User: How does a nanobody grip a site that mixes oily side chains, polar amides, charges and a glycine-rich tail? The target is a MoaD/ThiS family protein from Lentisphaera.

Target sequence: MAHKVKLWGQLKHIAGEEYVEVSGAKTVKELVFHLAEQKTEISEMLLVDGQPNPSILVFVNDNQHLWENPTELQESDAITLMSPIAGG

Starting nanobody: QVQLVESGGGVVQPGRSLRLSCAASGSTDSIFLSGWYRQAPGKQRELVASILSSSGTPNYADSVKGRFTISRDNSKNTMYLQMNSLKPEDTAVYYCYAILYYEPSPGVEELLQYWGQGTQVTVSS

Predicted structure:
């Protein structure tokens, strides 16, 4: 199953795309790993020490994904990743 | 930009309750997402609860689900975390945070993250 992942913030800017299609992910964690492999220019933003970067915000539909809560993805899920920067 | 000020932390016995408050000032209409992180000694900061401004949809870590409730009072620009049935594992510094969404021109988005200074919660007998 494939997901059209929306990128916001610095992720979008560096990747040069608003949407990236990611296939074969059953969980948010797998989706982040697959995305990092597909878009190497944002890999270091997505992963820290080989694990998902907790500073990246992930939404499944309107619900913020919490990394301690394993979540299986469904075909219809809309995925958004956000990379905020420090406010002023 | 916003300023966030937490209050309500303290030392309590297991099974007791506390209510944390996070008062926001400044460009509060631009807040897209807000919530609470916590950090115990020697551990990484972890998200506890969040609330989406547009829908009011809350999300909770499994470790606090059923015990903690996040809410907002928009008339006071204040977010709350009601913490019931506290356990020693809940001992941490609790930080409120906010993400502001700003689009100064079409297709140019800025996501800015702001943090409070933290309030200590200690649960011990």
């Amino acid at each position: 199953m494939a997901h059209k992942v929306k990128l916001w913030g610095q992720l979008k800017h560096i990747a040069g795309e608003e949407y990236v299609e990611v296939s074969g992910a059953k969980t948010v964690k797998e989706l982040v790993f697959h995305l990092a492999e597909q878009k190497t220019e944002i890999s270091e933003m997505l992963l820290v020490d080989g694990q998902p970067n907790p500073s990246i915000l992930v939404f499944v539909n309107d619900n913020q994904h919490l990394w301690e809560n394993p979540t299986e993805l469904q075909e219809s899920d809309a995925i958004t990743l956000m990379s905020p920067i420090a406010g002023g | 930009q916003v300023q966030l000020v937490e209050s309500g932390g303290g030392v309590v016995q297991p099974g007791r309750s506390l209510r944390l408050s996070c008062a926001a000032s400044g460009s509060t209409d631009s807040i897209f997402l807000s919530g609470w992180y916590r950090q115990a000694p020697g551990k990484q900061r972890e998200l506890v609860a969040s609330i989406l401004s547009s829908s009011g949809t809350p999300n909770y870590a499994d470790s606090v689900k059923g015990r903690f409730t996040i809410s907002r009072d928009n008339s006071k620009n204040t977010m709350y975390l009601q913490m019931n049935s506290l356990k020693p594992e809940d001992t941490a510094v609790y930080y409120c945070y906010a993400i502001l969404y700003y689009e100064p021109s079409p297709g140019v988005e800025e996501l800015l993250q702001y943090w409070g200074q933290g309030t200590q919660v200690t649960v011990s007998s």

Reply: It has to cover the oily groups without stranding the polar ones. At the start, the binder's CDR3 lies along the target's W8, M82, P84 and tail, CDR1 meets the target's F59, and CDR2 and the framework face its polar stretch from N63 to N69. Numbering is sequential along each chain. Every structure and binding change here is computed, with nothing measured in a lab.

User: What do the binder swaps L to A at position 52, E to D at 109 and L to M at 112 do to affinity?

Reply: They reduce predicted affinity, so the starting design remains the incumbent, the design to beat. Originally, L52 grazes the target's F59 and D62, E109 forms a salt bridge with target K12, and L112 rests on target I85. Shorter side chains at 52 and 109 may fall short of their partners, but the mutant cannot be placed reliably enough to tell.

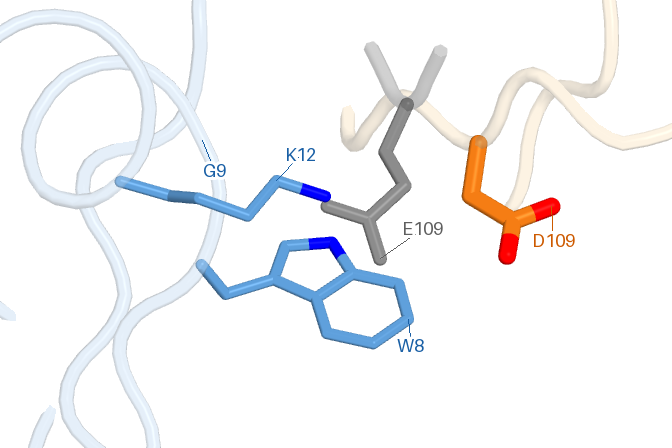
E to D at position 109 near target W8, G9 and K12, with the old side chain gray, the new one orange and target residues blue. Here and below, any dashes link polar atoms that lie close in one sampled model; the text counts only contacts that most of the models share.

User: True or false: with T to Q at position 57, the mutant binds less well than the incumbent.

Reply: False; it is predicted to bind about as well, and the incumbent stays. Either residue at this CDR2 position only brushes target N63, so the longer amide seems to add little.

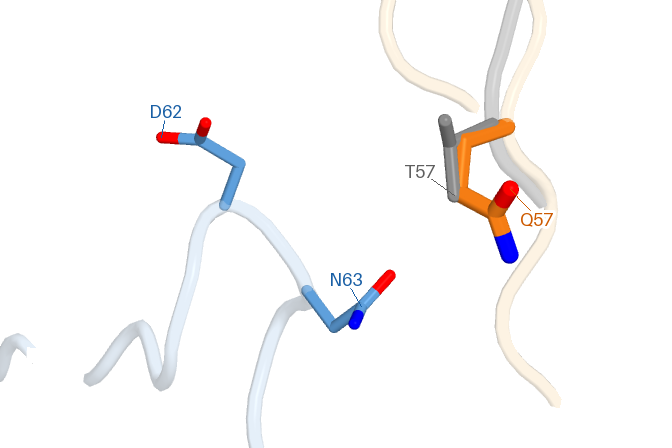
T to Q at position 57, with target D62 and N63.

User: State how S to V at position 50, L to F at 52 and T to I at 57 alter the interaction.

Reply: The modelled interaction is greatly diminished, and no dependable pose emerges. Valine cannot make the hydrogen bond that S50 offers target Q64, and phenylalanine might crowd target F59. Either could matter, though all these CDR2 swaps remain suspects.

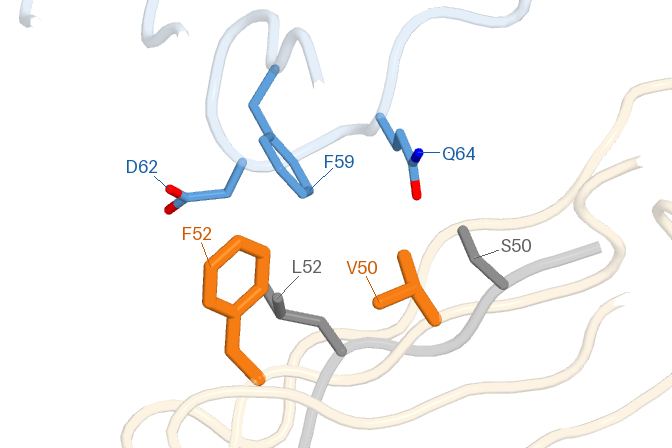
L to F at position 52 and S to V at 50, with target F59, D62 and Q64.

User: Estimate whether I to H at position 99 with E to L at 110 improves, impairs or maintains binding.

Reply: It likely improves binding, by the prediction, and becomes the incumbent. In CDR3, H99 lies against target L57 and P84 just as isoleucine does. E110 has no lasting partner, whereas L110 skims target W8, Q10 and I85. Removing a charge beside that largely oily surface may help, but the two swaps share the credit.

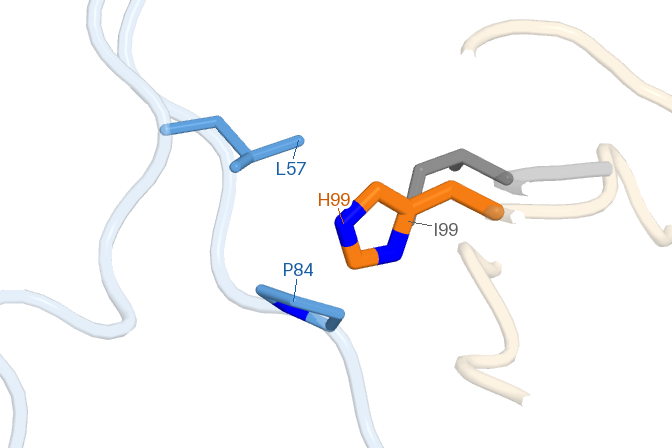
I to H at position 99, with target L57 and P84.

User: What happens to affinity with T to Q at position 57, Y to I at 101 and L to V at 112?

Reply: Predicted affinity rises, and all three carry forward. Q57 now hydrogen-bonds to target N63, while the smaller I101 and V112 keep the contacts with target W8 and I85. Binder E46 gains contact with target E68, though binder Y114 loses its hydrogen bond to target G88. Since Q57 makes little difference alone in the starting design, the CDR3 swaps or the combination may be responsible.

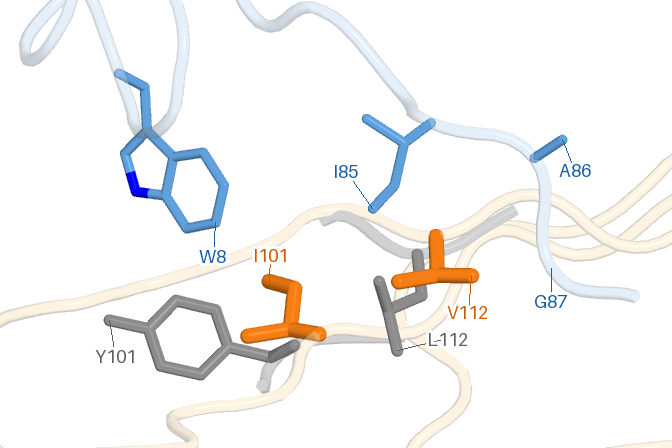
L to V at position 112 and Y to I at 101, with target W8, I85, A86 and G87.

User: True or false: F to Y at position 32, S to K at 50 and L to R at 110 leave the mutant binding less well.

Reply: True; it is expected to bind far less well, and its placement is uncertain. In the incumbent, F32 sits against target F59 and M82, an oily setting that may not suit a hydroxyl. Lysine replaces the small serine that bonds to target Q64, and arginine adds charge near target W8. Any of these could contribute.

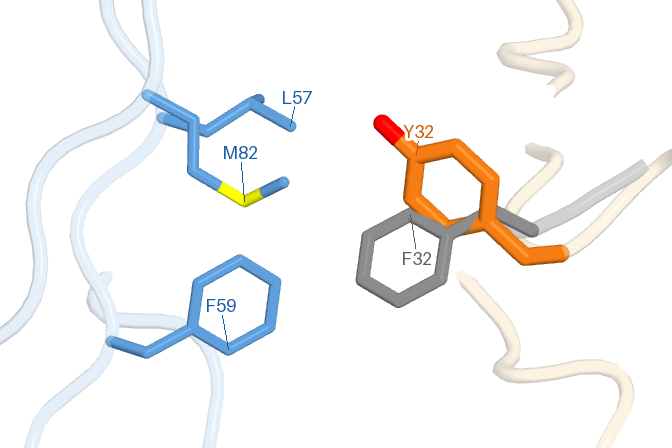
F to Y at position 32, overlaid on the earlier pose, with target L57, F59 and M82.

User: How is the interaction altered by N to H at position 59, H to N at 99 and E to D at 109?

Reply: It is diminished in the prediction. H59 trades contact with target L66 for N63 and Q64, including a hydrogen bond to the Q64 backbone. However, N99 hardly reaches target L57 and P84, and D109 lacks the glutamate's hydrogen bond to target W8. The shorter CDR3 side chains plausibly cost more than H59 returns.

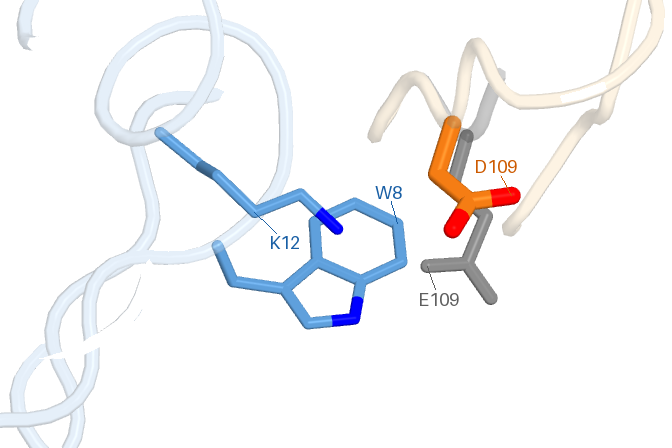
E to D at position 109, with target W8 and K12.

User: Estimate the effect of I to V at position 101, L to R at 110 and L to D at 111.

Reply: They likely impair binding severely, and the modelled pose changes. L111 nestles among target W8, L57, M82 and P84, with its backbone hydrogen-bonded to target I85. D111 keeps only W8 of these, turning to target K12 for a salt bridge and to the G9 backbone for a hydrogen bond. V101 still meets target W8, and R110 finds no stable partner. A charge probably cannot replace the leucine's oily fit, although it is not the only change.

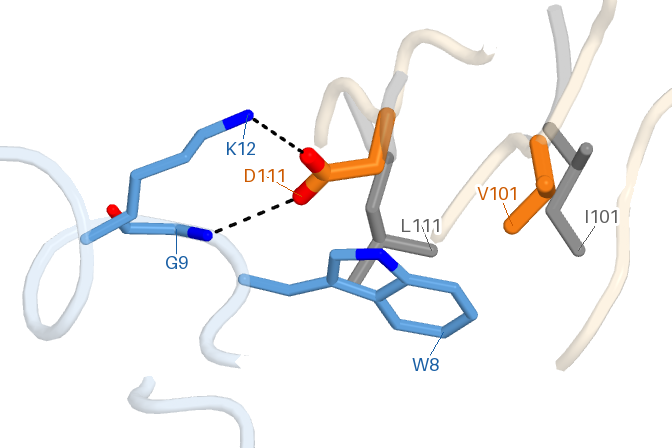
L to D at position 111 and I to V at 101, the old binder overlaid on the new pose, with target W8, G9 and K12.

User: What does L to V at position 111 do to affinity on its own?

Reply: It lowers predicted affinity. Valine preserves the backbone bond to target I85 and the contacts with W8, M82 and P84, but misses target L57. Binder F32 also slips off target F59, which binder L33 picks up. Being oily is apparently not enough here.

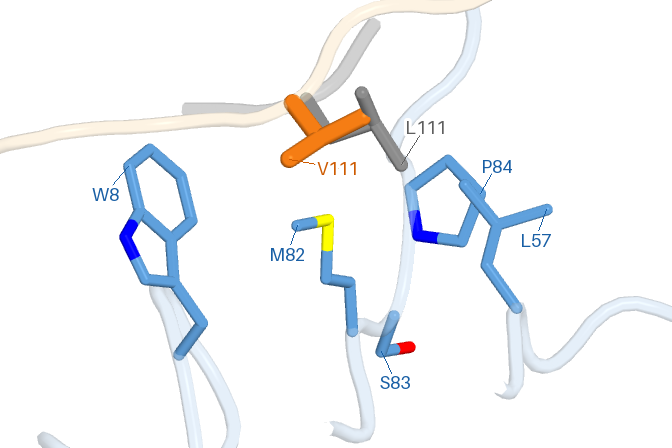
L to V at position 111, with target W8, L57, M82, S83 and P84.

User: True or false: with L to I at position 111, the mutant no longer matches the incumbent.

Reply: True; computed binding is much weaker. Isoleucine has leucine's size, yet it too misses target L57, and binder F32 again leaves target F59. Binder E109 exchanges its hydrogen bond to target W8 for a salt bridge with K12. Both isoleucine and valine branch next to the backbone, which suggests that shape matters, though the contacts do not explain why isoleucine fares worse.

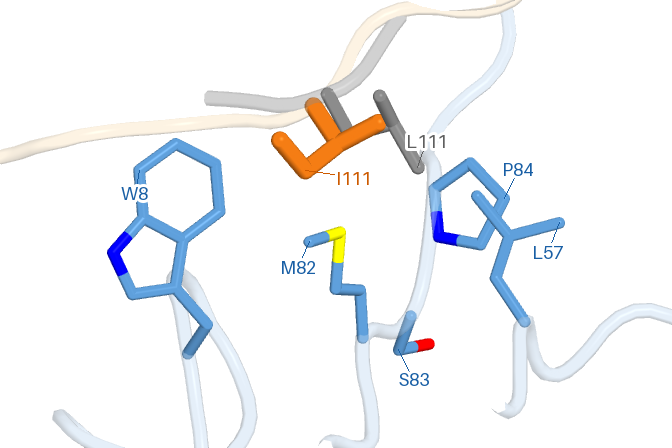
L to I at position 111, with target W8, L57, M82, S83 and P84.

User: State what N to G at position 59 and L to I at 110 do to the interaction.

Reply: The predicted interaction is diminished. N59 leans on target L66, which glycine scarcely reaches, while I110 stays peripheral, near target W8 and I85. Framework contacts with target E68 shift from binder E46 and L47 to A61 and S63, and binder L52 leaves target F59. Losing the side chain at 59 may loosen this flank, but that swap is not isolated.

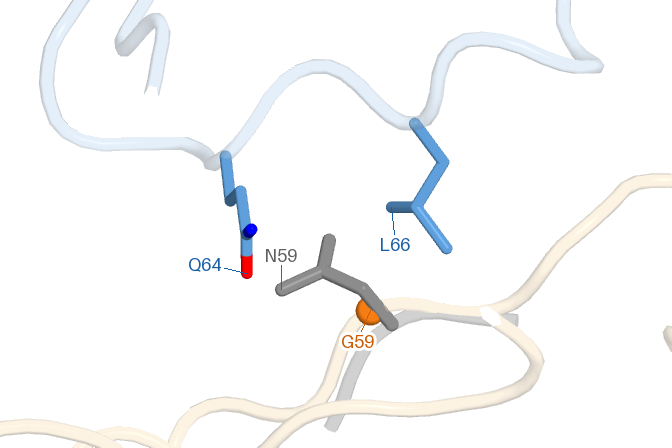
N to G at position 59, with target Q64 and L66.

User: Is Q to L at position 113 likely to improve, impair or maintain binding?

Reply: It is predicted to improve binding, making this mutant the incumbent. Both residues hydrogen-bond through their backbone to the backbone of target I85 and G87, so the contacts do not explain the gain. Leucine might suit the oily surroundings or steady the loop, but that is conjecture.

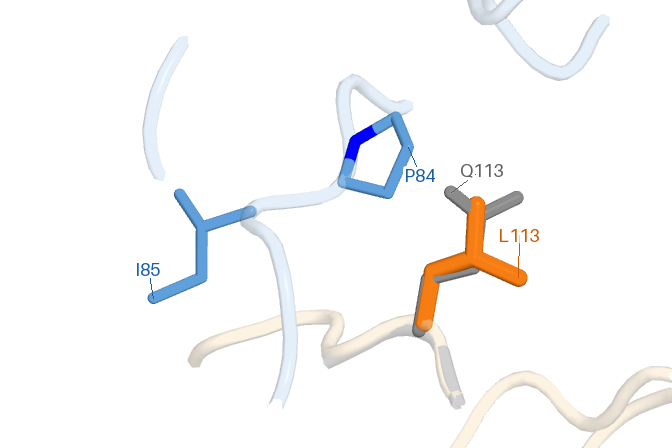
Q to L at position 113, with target P84 and I85.

User: What do E to R at position 109, L to N at 110 and L to D at 111 do to affinity?

Reply: They sharply reduce predicted affinity, leaving no trustworthy pose. In this incumbent, E109 pairs with target K12, L110 touches target Q10, and L111 fits against target L57, M82 and P84. Arginine would face a like charge and aspartate an oily hollow, so there are several plausible causes.

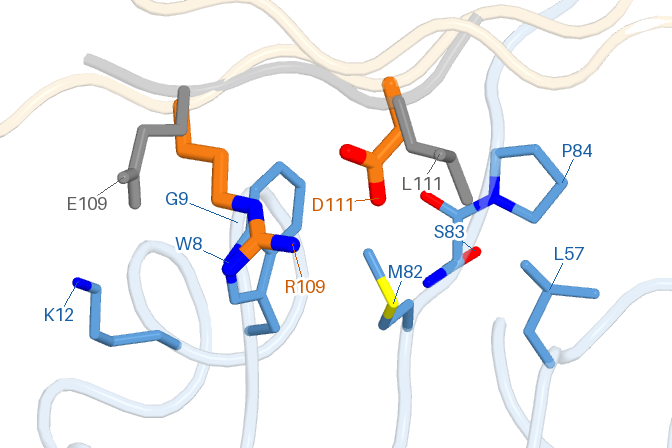
L to D at position 111 and E to R at 109, overlaid on the earlier pose, with target W8, K12, L57, M82 and P84.

User: True or false: F to L at position 32, L to F at 33 and Y to V at 114 weaken binding.

Reply: True; predicted binding falls steeply, and the complex has no convincing arrangement. The incumbent's F32 covers target F59 and M82, L33 meets target L57 and Q64, and Y114 lies over target G87. The CDR1 swaps preserve composition while moving the ring, so its location may matter, although losing the tyrosine could also be responsible.

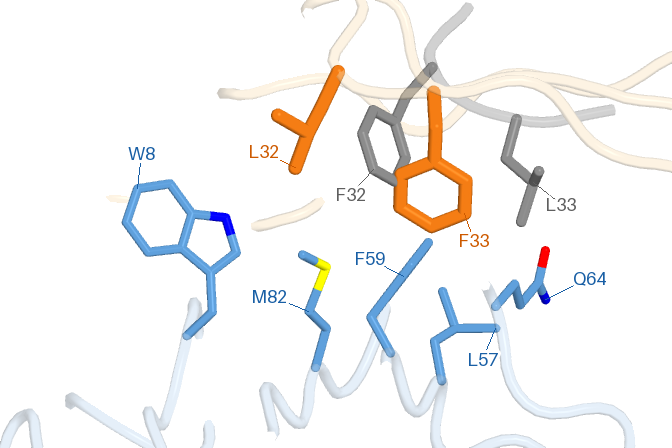
L to F at position 33 and F to L at 32, with target L57, F59, Q64 and M82.

User: State how Q to T at position 57, I to P at 101 and L to M at 113 change the interaction.

Reply: It is greatly diminished in the model. T57 grazes target N63 as glutamine now does, and M113 retains the backbone bonds to target I85 and G87. P101, however, gives up isoleucine's contact with target W8. Proline also restricts the backbone and could reshape CDR3, making it the leading suspect, though an unproven one.

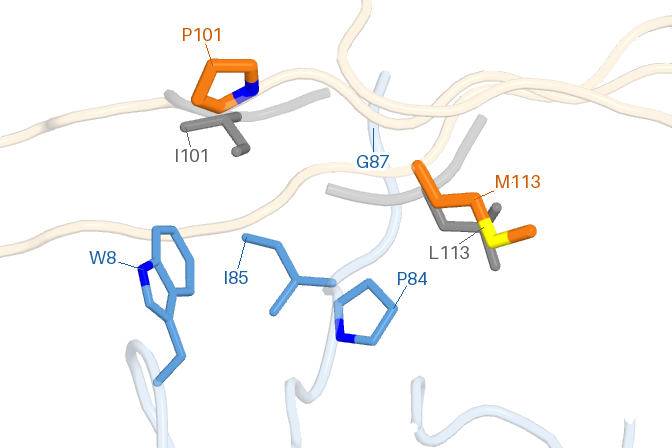
L to M at position 113 and I to P at 101, with target W8, P84, I85 and G87.

User: Estimate the effect of L to I at position 111, now that L113 is in place.

Reply: It likely impairs binding, though the predicted drop is milder than before. Isoleucine gains contact with target W8 but again loses L57, and binder L52 comes away from target F59. Missing target L57 is the common thread among the valine and isoleucine mutants.

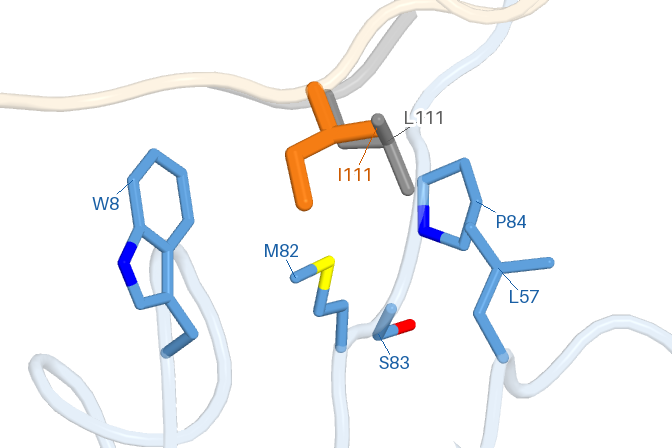
L to I at position 111, with target W8, L57, M82, S83 and P84.

User: What becomes of affinity with E to Q at position 109 and L to R at 111?

Reply: It drops heavily in the prediction, with no reliable placement. Glutamine cannot sustain E109's salt bridge to target K12, and arginine brings a long, charged side chain to leucine's spot among target L57, M82 and P84. Either may be costly.

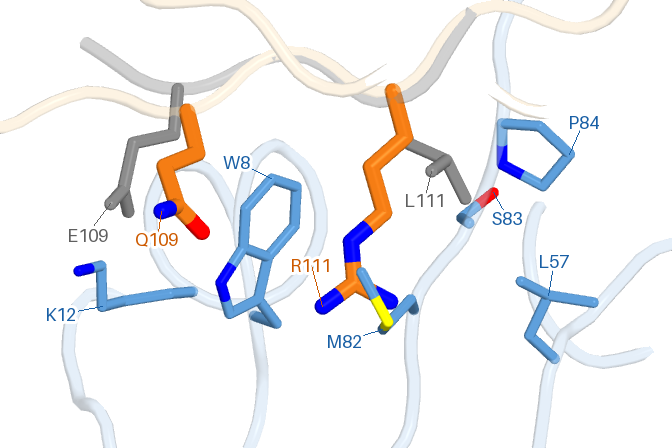
L to R at position 111 and E to Q at 109, overlaid on the earlier pose, with target W8, K12, L57, M82 and P84.

User: True or false: Q to L at position 57 makes the mutant bind less well.

Reply: False; computed binding is about the same, so Q57 stays. Leucine sits more firmly against target N63, and binder N59 gains a hydrogen bond to that residue, with no clear benefit. This position appears tolerant.

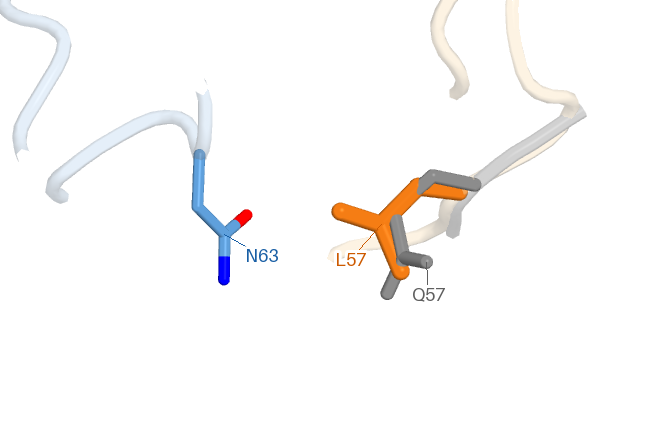
Q to L at position 57, with target N63.

User: Which design comes out best overall?

Reply: The one carrying Q57, H99, I101, L110, V112 and L113. It is predicted to bind far better than the start, with a confidently modelled interface.

Final nanobody: QVQLVESGGGVVQPGRSLRLSCAASGSTDSIFLSGWYRQAPGKQRELVASILSSSGQPNYADSVKGRFTISRDNSKNTMYLQMNSLKPEDTAVYYCYAHLIYEPSPGVELLVLYWGQGTQVTVSS

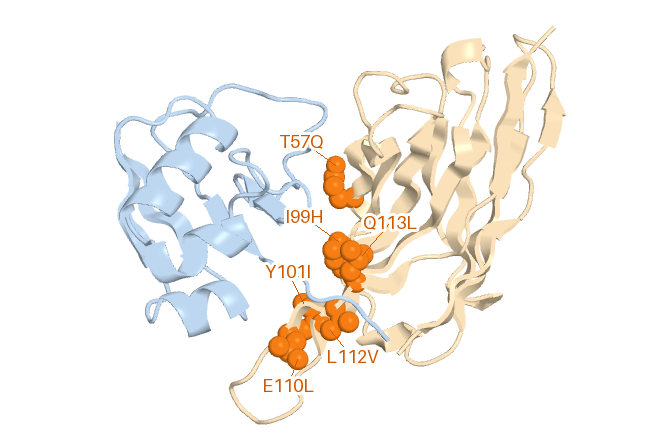
The whole final complex, with the target pale blue, the binder pale orange and side chains that differ from the start as orange spheres.

User: What does this target want from a binder?

Reply: The predictions favor a CDR3 whose backbone, at 111 and 113, pairs with target I85 and G87. Single swaps give the firmest lessons: leucine at 111, where it reaches target L57 as well as M82 and P84, and leucine over glutamine at 113. Binder position 57 is permissive.

Evidence from combined swaps is softer. On the binder, it favors H99 against target L57 and P84, I101 against W8, V112 against I85, and leucine at 110. It also supports keeping the binder's E109 for target K12, F32 for F59 and M82, and a small hydrogen-bonding S50 for Q64, while the framework holds target L66, E68 and N69.

The predictions argue most clearly against valine or isoleucine at 111. More tentatively, they discourage charge at 110 or 111, proline at 101, shortening or neutralizing E109, and moving the CDR1 ring.